Editing a minibinder against the ribosomal processing protease Prp

The target is the ribosomal processing cysteine protease Prp from Spirochaetaceae, or possibly one domain of it. All structures and outcomes here are computed predictions, and no affinity has been measured.

Target sequence: MVRASIAAESDGCVRRVEIRGHAGMLQSGGDPVCAAVSVLAKAYALTLTEHPEHRVTGRIDRPGEFLLEIESIGDRGHAQAAGRVLLNGLESIQADQPDHAVIEIVNYTLGK

Starting minibinder: SIHISDEEASRFYNESIEKLREKGDRRGIREVLRAFLNVAFSDDPEERQRNALFIYRRHEELFN

The predicted pose of the binder on its target:
């Protein structure tokens, strides 16, 4: 079971991505839903992190947990496009495989 | 030998990413991000430490 918590602004810019599961979930091999969620989160993280106008941080509190925060968005169109792909992908997984992942999408608010 | 905690790996990651972004080193960003995700999600403690050490050593190179 994988849990994804996504906080997005109303224009689709994703400001926080939290992935929780267990250590080794990427290596479990038999859980394509975990793999799909993880690839989407990784692609978003890379896309935002490599763009020079965004400030992005990451944190691990323990094995199997990963938190990405976008501290500031400098190019909103870029972040909107990347966020739309992430959200569309996660919503499709949730619709197709509701018993294998918990995906929560909430409004981003100041102070989180 | 050196053992890197998750908190230390997170700090080295963020500081390295900031420096690599300043340099425009996209390949470096991809490498450090990949290693950081392996720290989070690998079930092999030795693999987690190899990736944490990679981030630590990259941090040393960037900050001297």
């Amino acid at each position: 079971m994988v849990r994804a918590s996504i906080a997005a602004e109303s224009d689709g810019c994703v400001r926080r991505v939290e992935i929780r599961g267990h250590a080794g979930m990427l290596q479990s091999g038999g859980d394509p839903v975990c793999a799909a969620v993880s690839v989407l989160a990784k692609a978003y993280a890379l896309t935002l992190t490599e763009h020079p106008e965004h400030r992005v941080t990451g944190r691990i509190d323990r094995p199997g947990e990963f938190l990405l925060e976008i501290e500031s968005i400098g190019d909103r169109g870029h972040a909107q496009a990347a966020g739309r792909v992430l959200l569309n992908g996660l919503e499709s997984i949730q619709a197709d495989q509701p018993d294998h992942a918990v995906i929560e999408i909430v409004n981003y608010t100041l102070g989180k | 030998s050196i053992h890197i905690s998750d908190e230390e790996a997170s700090r080295f990651y963020n500081e390295s990413i900031e420096k690599l972004r300043e340099k425009g080193d996209r390949r470096g960003i991809r490498e450090v991000l990949r290693a950081f995700l392996n720290v989070a999600f690998s079930d092999d403690p030795e693999e987690r430490q190899r990736n944490a050490l990679f981030i630590y050593r990259r941090h040393e190179e960037l900050f001297n």

The 64-residue binder meets the target mainly through two helices. Helix 1 follows a target strand, with binder Ser10 and Asn14 hydrogen bonding to the backbone of target Ile60 and Gly58. Further along, binder Arg21 bonds to the backbone of target Thr49, His51, Pro52 and His54. On helix 2, binder Ile29, Arg30, Leu33 and Leu37 lie along a target helix, and Phe36 covers the strand. Binder Ala40 and Phe41 bond through their backbones to target Gly64 and Gly24, and the Phe41 ring sits among target Ile19, Met25, Leu26 and Phe66. Each mutant is made from the working design, meaning the best so far, and compared with it.

In this model, A40K with S42N appears to leave the binder far worse at binding. Binder Ala40, near the end of helix 2, rests on target Ile60 beforehand, while loop residue Ser42 only grazes the target. The mutant cannot be placed reliably. A long, charged lysine may not fit the alanine's hydrophobic site, though the two edits are not separated.

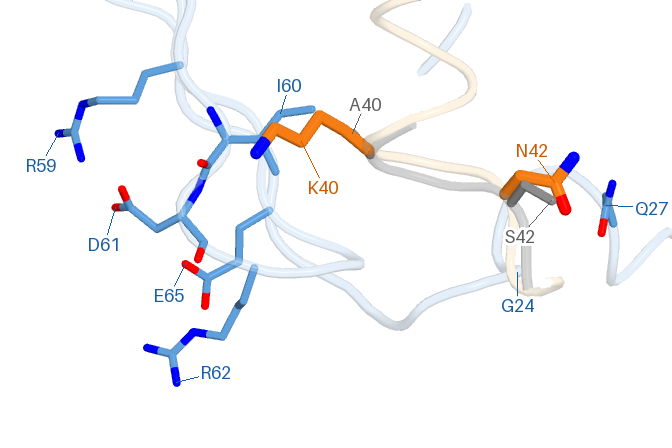
A40K and S42N laid onto the earlier pose near target Gly24, Gln27 and Ile60, with old side chains gray, new ones orange and target residues blue. Here and below, any dashes link polar atoms that lie close in one sampled model; the text follows the consensus of the predictions, so the two can differ.

The call for I29Y, R30I and F36W, all on helix 2, is that predicted binding goes down. Binder Tyr29 keeps target Thr49, loses Glu50 and bonds to the Val56 backbone. Binder Ile30 touches target Glu50 where the arginine touched Leu46, and Trp36 keeps the old ring's partners. The pose shifts, perhaps to accommodate the larger rings, and binder Phe41 loses target Leu26 and Gly64.

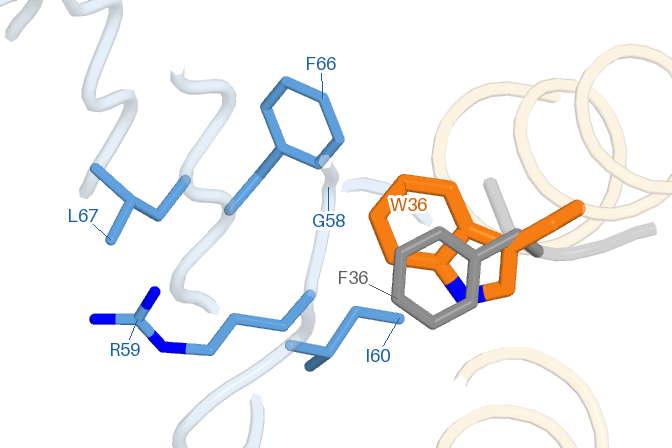
F36W beside target Gly58, Arg59, Ile60 and Phe66.

Model output for N14D, R34K and E47A is impaired binding. Binder Asn14 lies against target Thr57 and bonds to the Gly58 backbone, whereas Asp14 hardly reaches either. Aspartate has no side-chain donor for a backbone carbonyl, which could explain the loss. The other edits, on helices 2 and 3, remove only faint contacts but cannot be ruled out.

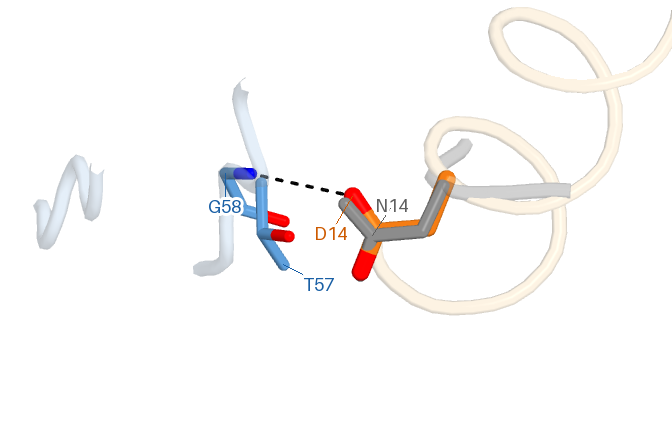
N14D beside target Thr57 and Gly58.

R26W is logged as likely looser than the working design, by prediction. On helix 2, binder Arg26 leans on target Glu50, while the tryptophan meets Pro52 instead. Elsewhere some packing is gained, but binder Asn14 loses target Thr57 and binder Phe41 loses its backbone bond to target Gly24. Replacing a positive charge with a bulky ring beside a glutamate may be part of the cost.

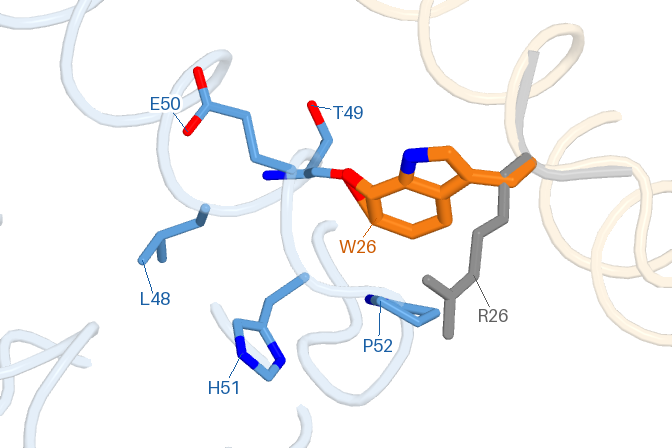
R26W near target Glu50 and Pro52, with the old binder laid onto the new pose.

Once Y13L, A40V and D43L are made, the modelled interaction is undermined. On helix 1, binder Leu13 touches target Gly58 as the tyrosine did. Binder Val40 adds target Phe66 but gives up the backbone bond to Gly64, and loop position 43 moves from target Ala23 and Gly24 to Leu26. The pose shifts and Phe41 also loses its backbone bond, so the added hydrophobic packing seems not to repay the disturbance.

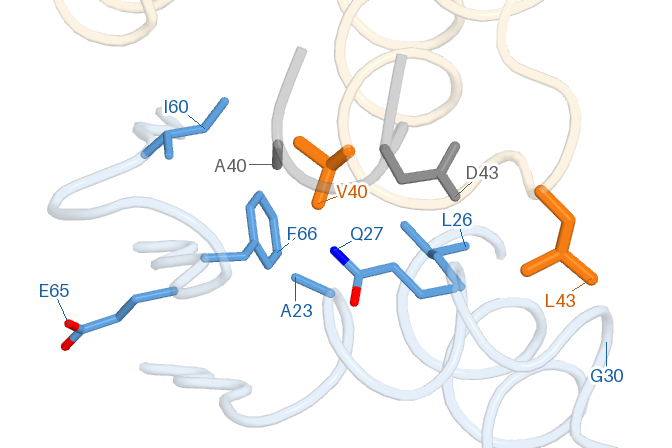
A40V and D43L among target Ala23, Leu26, Ile60 and Phe66.

In this model, R21L, R30N and R48G appear to make a far poorer binder, with no dependable pose. Leucine cannot supply the hydrogen bonds that binder Arg21 gives the target backbone, which is a plausible cause. The mutant also removes binder Arg30 from target Leu46 and puts a flexible glycine in helix 3, so the blame may be shared.

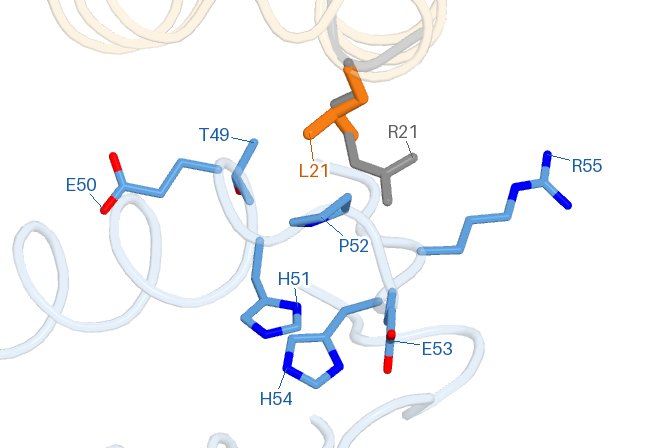
R21L laid onto the earlier pose, near target Thr49, His51, Pro52 and His54.

For E7K, the call is that predicted binding goes up. Neither glutamate nor lysine at this helix 1 position holds a lasting contact with the target, so the contacts do not explain the gain. The charge reversal could act at longer range or within the binder. E7K enters the working design.

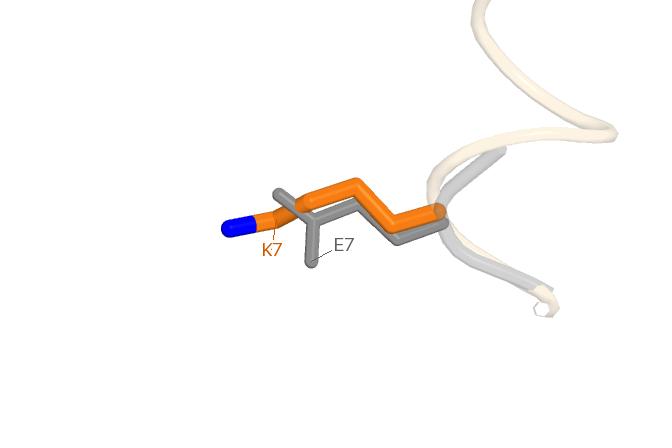
E7K on the binder, with no target residue near enough to draw.

For R34I, V39I and F41Y, the model returns greatly impaired binding. Binder Ile34 loses a faint contact with target Lys42, and Ile39 stays on target Ile60. The larger change is at binder position 41, where tyrosine keeps target Ile19 and Leu26 and adds Ser38, but loses Met25, Gly64, Phe66 and the backbone bonds to Gly24 and Met25. Its hydroxyl may suit this largely hydrophobic site poorly, although F41Y is not tested alone.

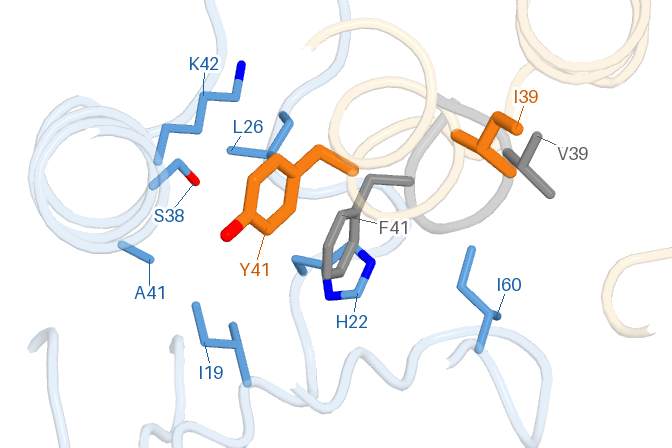
F41Y and V39I with target Ile19, Leu26, Ser38 and Ile60.

The entry for N14Y with D43T reads as a binder expected to be much looser than the working design. Binder Tyr14 only brushes target Thr57 and makes no bond to Gly58, while loop position 43 trades target Gly24 for Leu26. As with Asp14, a poorer result accompanies the loss of the asparagine's hydrogen bond, suggesting that a small amide suits this strand.

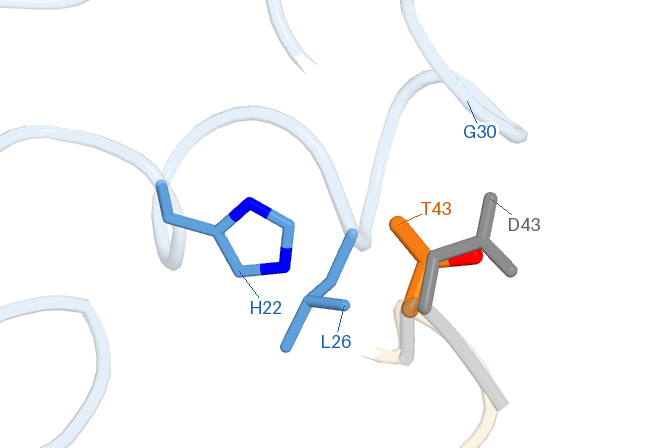
D43T near target His22, Leu26 and Gly30, with the old binder laid onto the new pose.

Once F36Y is made, the predicted interaction is severely weakened. Binder Tyr36 still lies on target Gly58, Ile60 and Phe66, loses Arg59, and gains a hydrogen bond to the Ile60 backbone. The only chemical difference is a hydroxyl. Stripping water from that group and fitting it against the strand may cost more than the new bond returns.

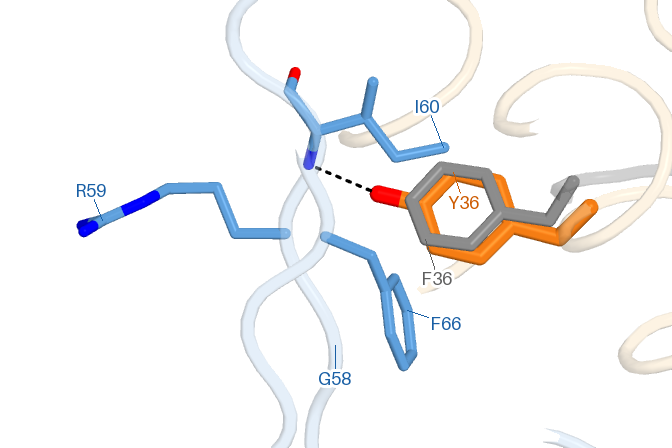
F36Y against target Gly58, Arg59, Ile60 and Phe66.

In this model, S10L appears to leave the binder far worse at binding. Binder Ser10 hydrogen bonds to the backbone of target Ile60, and with leucine there the complex has no trustworthy arrangement. Leucine lacks the hydroxyl and is much larger, so it probably both removes the bond and crowds the close approach of helix to strand.

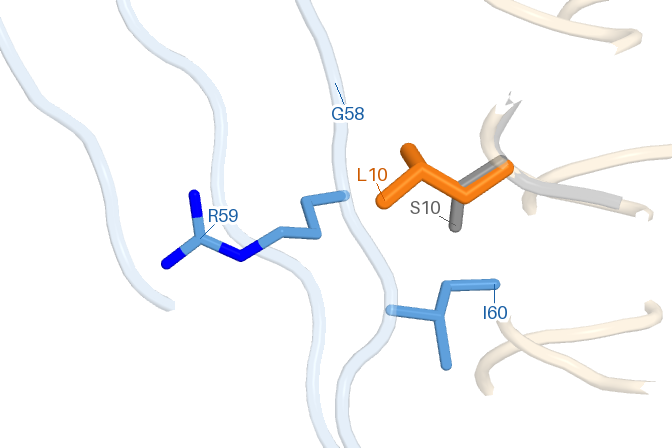
S10L laid onto the earlier pose beside target Gly58, Arg59 and Ile60.

The call for N14Y, R21S and I29H is that computed binding falls steeply. The old binder residues bond to the target backbone at Gly58 (Asn14) and at Pro52 and His54 (Arg21), and cover target Thr49 and Glu50 (Ile29). No convincing pose emerges for the mutant. Removing two backbone anchors together could account for this, but the share of each edit is unknown.

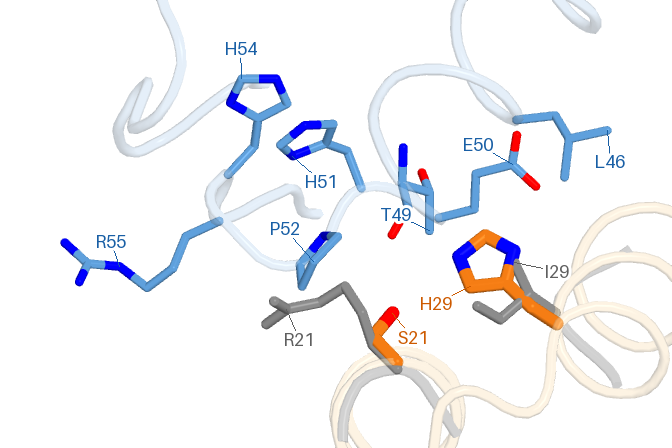
R21S and I29H laid onto the earlier pose near target Thr49, Glu50, Pro52 and His54.

Model output for L33M is essentially unaltered binding. Binder Met33 keeps the leucine's contacts with target Ala45 and Leu46 and extends to Thr49, which binder Ile29 gives up. One hydrophobic side chain seems simply to take over a contact from its neighbor. The working design keeps Leu33.

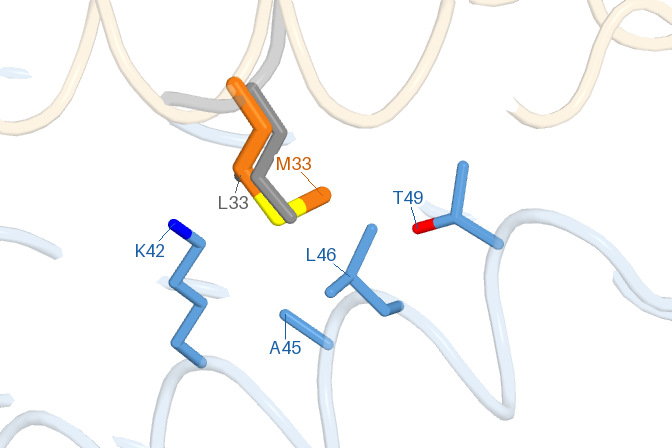
L33M against target Ala45, Leu46 and Thr49.

R21K is logged with a prediction about on par with the working design. Binder Arg21 bonds to the backbone of target Pro52 and His54, and lysine bonds to that of Thr49, His51 and His54 while resting on Thr49. Either long, positive donor seems able to serve the carbonyls exposed where the target helix ends. The edit is not adopted.

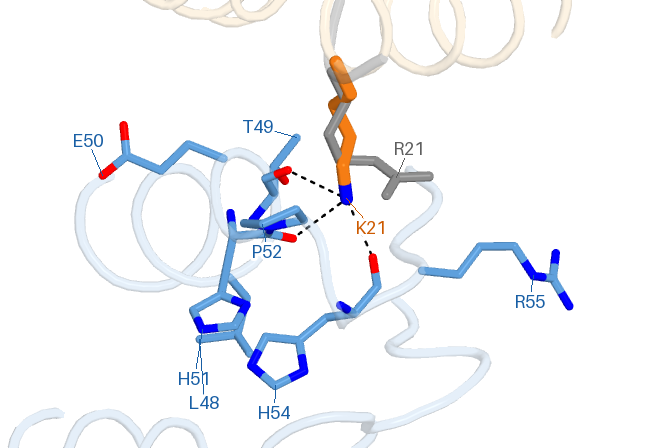
R21K beside target Thr49, His51, Pro52 and His54.

Once I29K and R34K are made, the modelled interaction is roughly preserved. Binder Lys29 replaces packing against target Thr49 and Glu50 with a bond to the Thr49 backbone. Binder Lys34 remains peripheral, skimming target Leu46 instead of Lys42. Position 29 apparently does not require a hydrophobic side chain, but neither edit is kept.

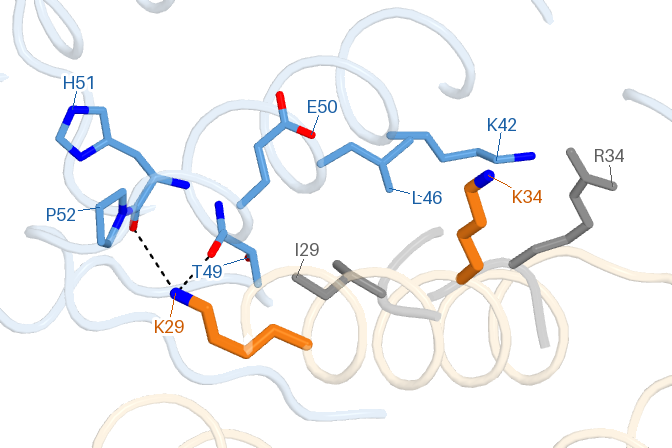
I29K and R34K near target Lys42, Leu46, Thr49 and Glu50.

In this model, I29V, R57K and E60R appear to leave the binder better at binding. The shorter binder Val29 only grazes target Thr49 and Glu50, and both helix 3 positions lack lasting contacts before and after. Binder Arg21 gains bonds to the backbone of target Thr49 and His51 and packing on Pro52, while binder Leu33 loses target Ala45. Less bulk at 29 may let Arg21 settle in, though the helix 3 edits could contribute. All three are carried forward.

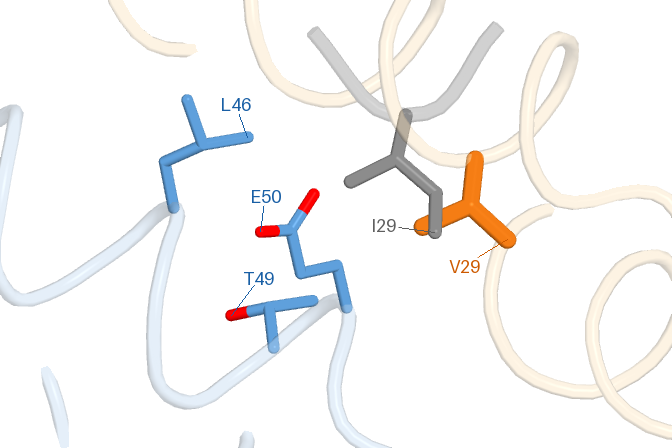
I29V beside target Leu46, Thr49 and Glu50.

For F41Y with D43E, the call is a large drop in predicted binding. In the working design, binder Phe41 now sits among target Ile19, His22, Ser38, Lys42 and Phe66, and loop residue Asp43 is barely involved. The mutant has no reliable placement. Both mutants carrying Tyr41 fare badly with different companion edits, which points to the hydroxyl without isolating it.

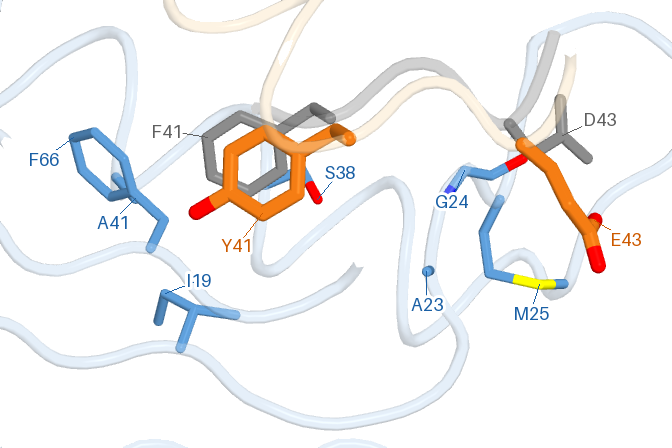
F41Y and D43E among target Ile19, Ala23, Ser38 and Phe66.

For L33A with N51E, the model returns improved binding. Binder Ala33 keeps target Thr49 and lets go of Leu46, while position 51 on helix 3 holds no steady contact either way. New packing appears between binder Tyr13 and target Gly58, binder Ile17 and target Thr49, and binder Leu37 and target Ala45. The small side chain may let both helices seat more closely, although N51E could matter too. Both edits join the working design.

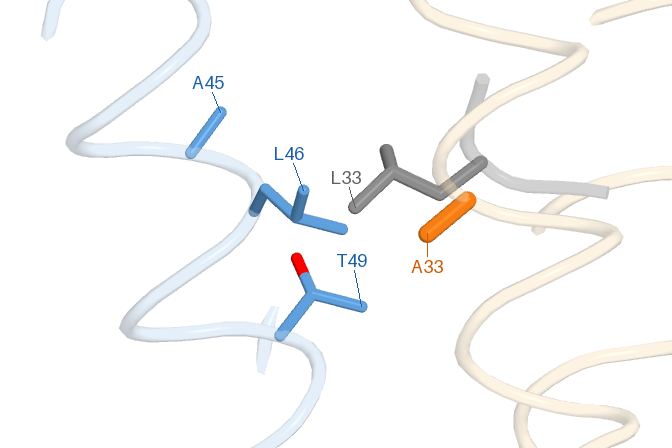
L33A facing target Ala45, Leu46 and Thr49.

A33F with D43G is logged as expected to bind far more loosely than the working design. Binder Phe33 lies on target Ala45 and Leu46 instead of Thr49. Loop position 43, previously free, bonds through its backbone to target Gln27, and binder Ala40 and Phe41 regain their backbone bonds. However, binder Ser10, Arg21 and Leu37 lose target Arg59, Pro52 and Ala45, respectively. The rigid ring may prop the helices away from the target, and glycine may loosen the loop.

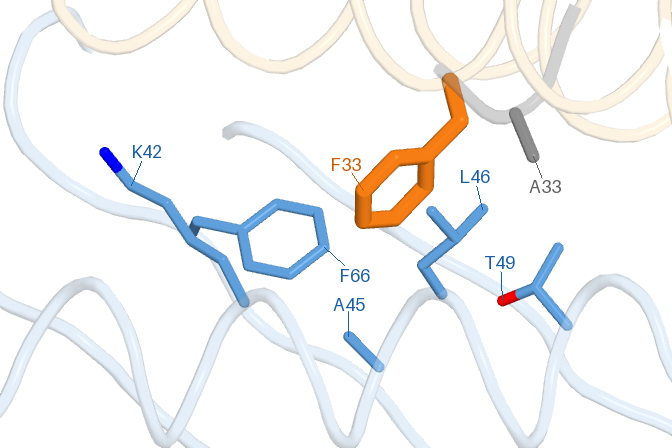
A33F near target Ala45, Leu46, Thr49 and Phe66.

The best design overall carries E7K, I29V, L33A, N51E, R57K and E60R. It is predicted to bind far better than the start, and its interface is modelled with confidence.

Final sequence: SIHISDKEASRFYNESIEKLREKGDRRGVREVARAFLNVAFSDDPEERQREALFIYKRHRELFN

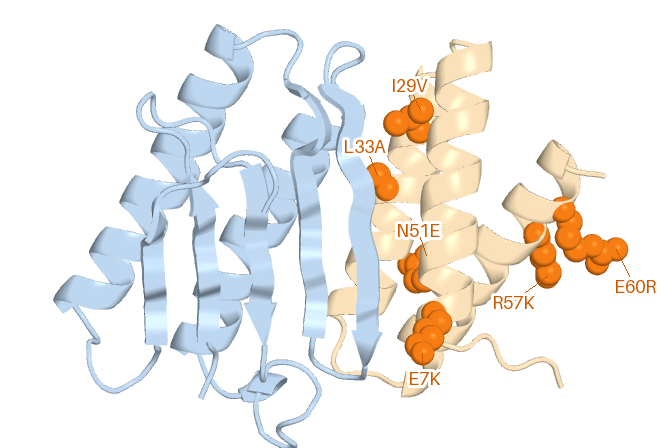
The final complex, with the target pale blue, the binder pale orange and side chains that differ from the start as orange spheres.

The predictions favor a binder whose first helix hydrogen bonds to the target's exposed backbone. That means a small serine at binder position 10 for target Ile60, probably an asparagine at 14 for target Gly58, and a long positive donor, arginine or lysine, at 21 for the target stretch from Thr49 to His54.

On helix 2 they favor phenylalanine at binder positions 36 and 41, with Leu37, Val39 and a small Ala40 completing the hydrophobic cover over target Ile60 and Phe66. Facing target Thr49, they lean toward compact residues such as Val29 and Ala33, though each arrives alongside other edits. Binder Lys7 is favored without any direct contact. The changes to avoid, by these predictions, are those that remove the hydrogen bonding groups at 10, 14 or 21, add a hydroxyl to the ring at 36 and probably 41, or, less certainly, place aromatic rings at 29 or 33 or larger side chains at 40.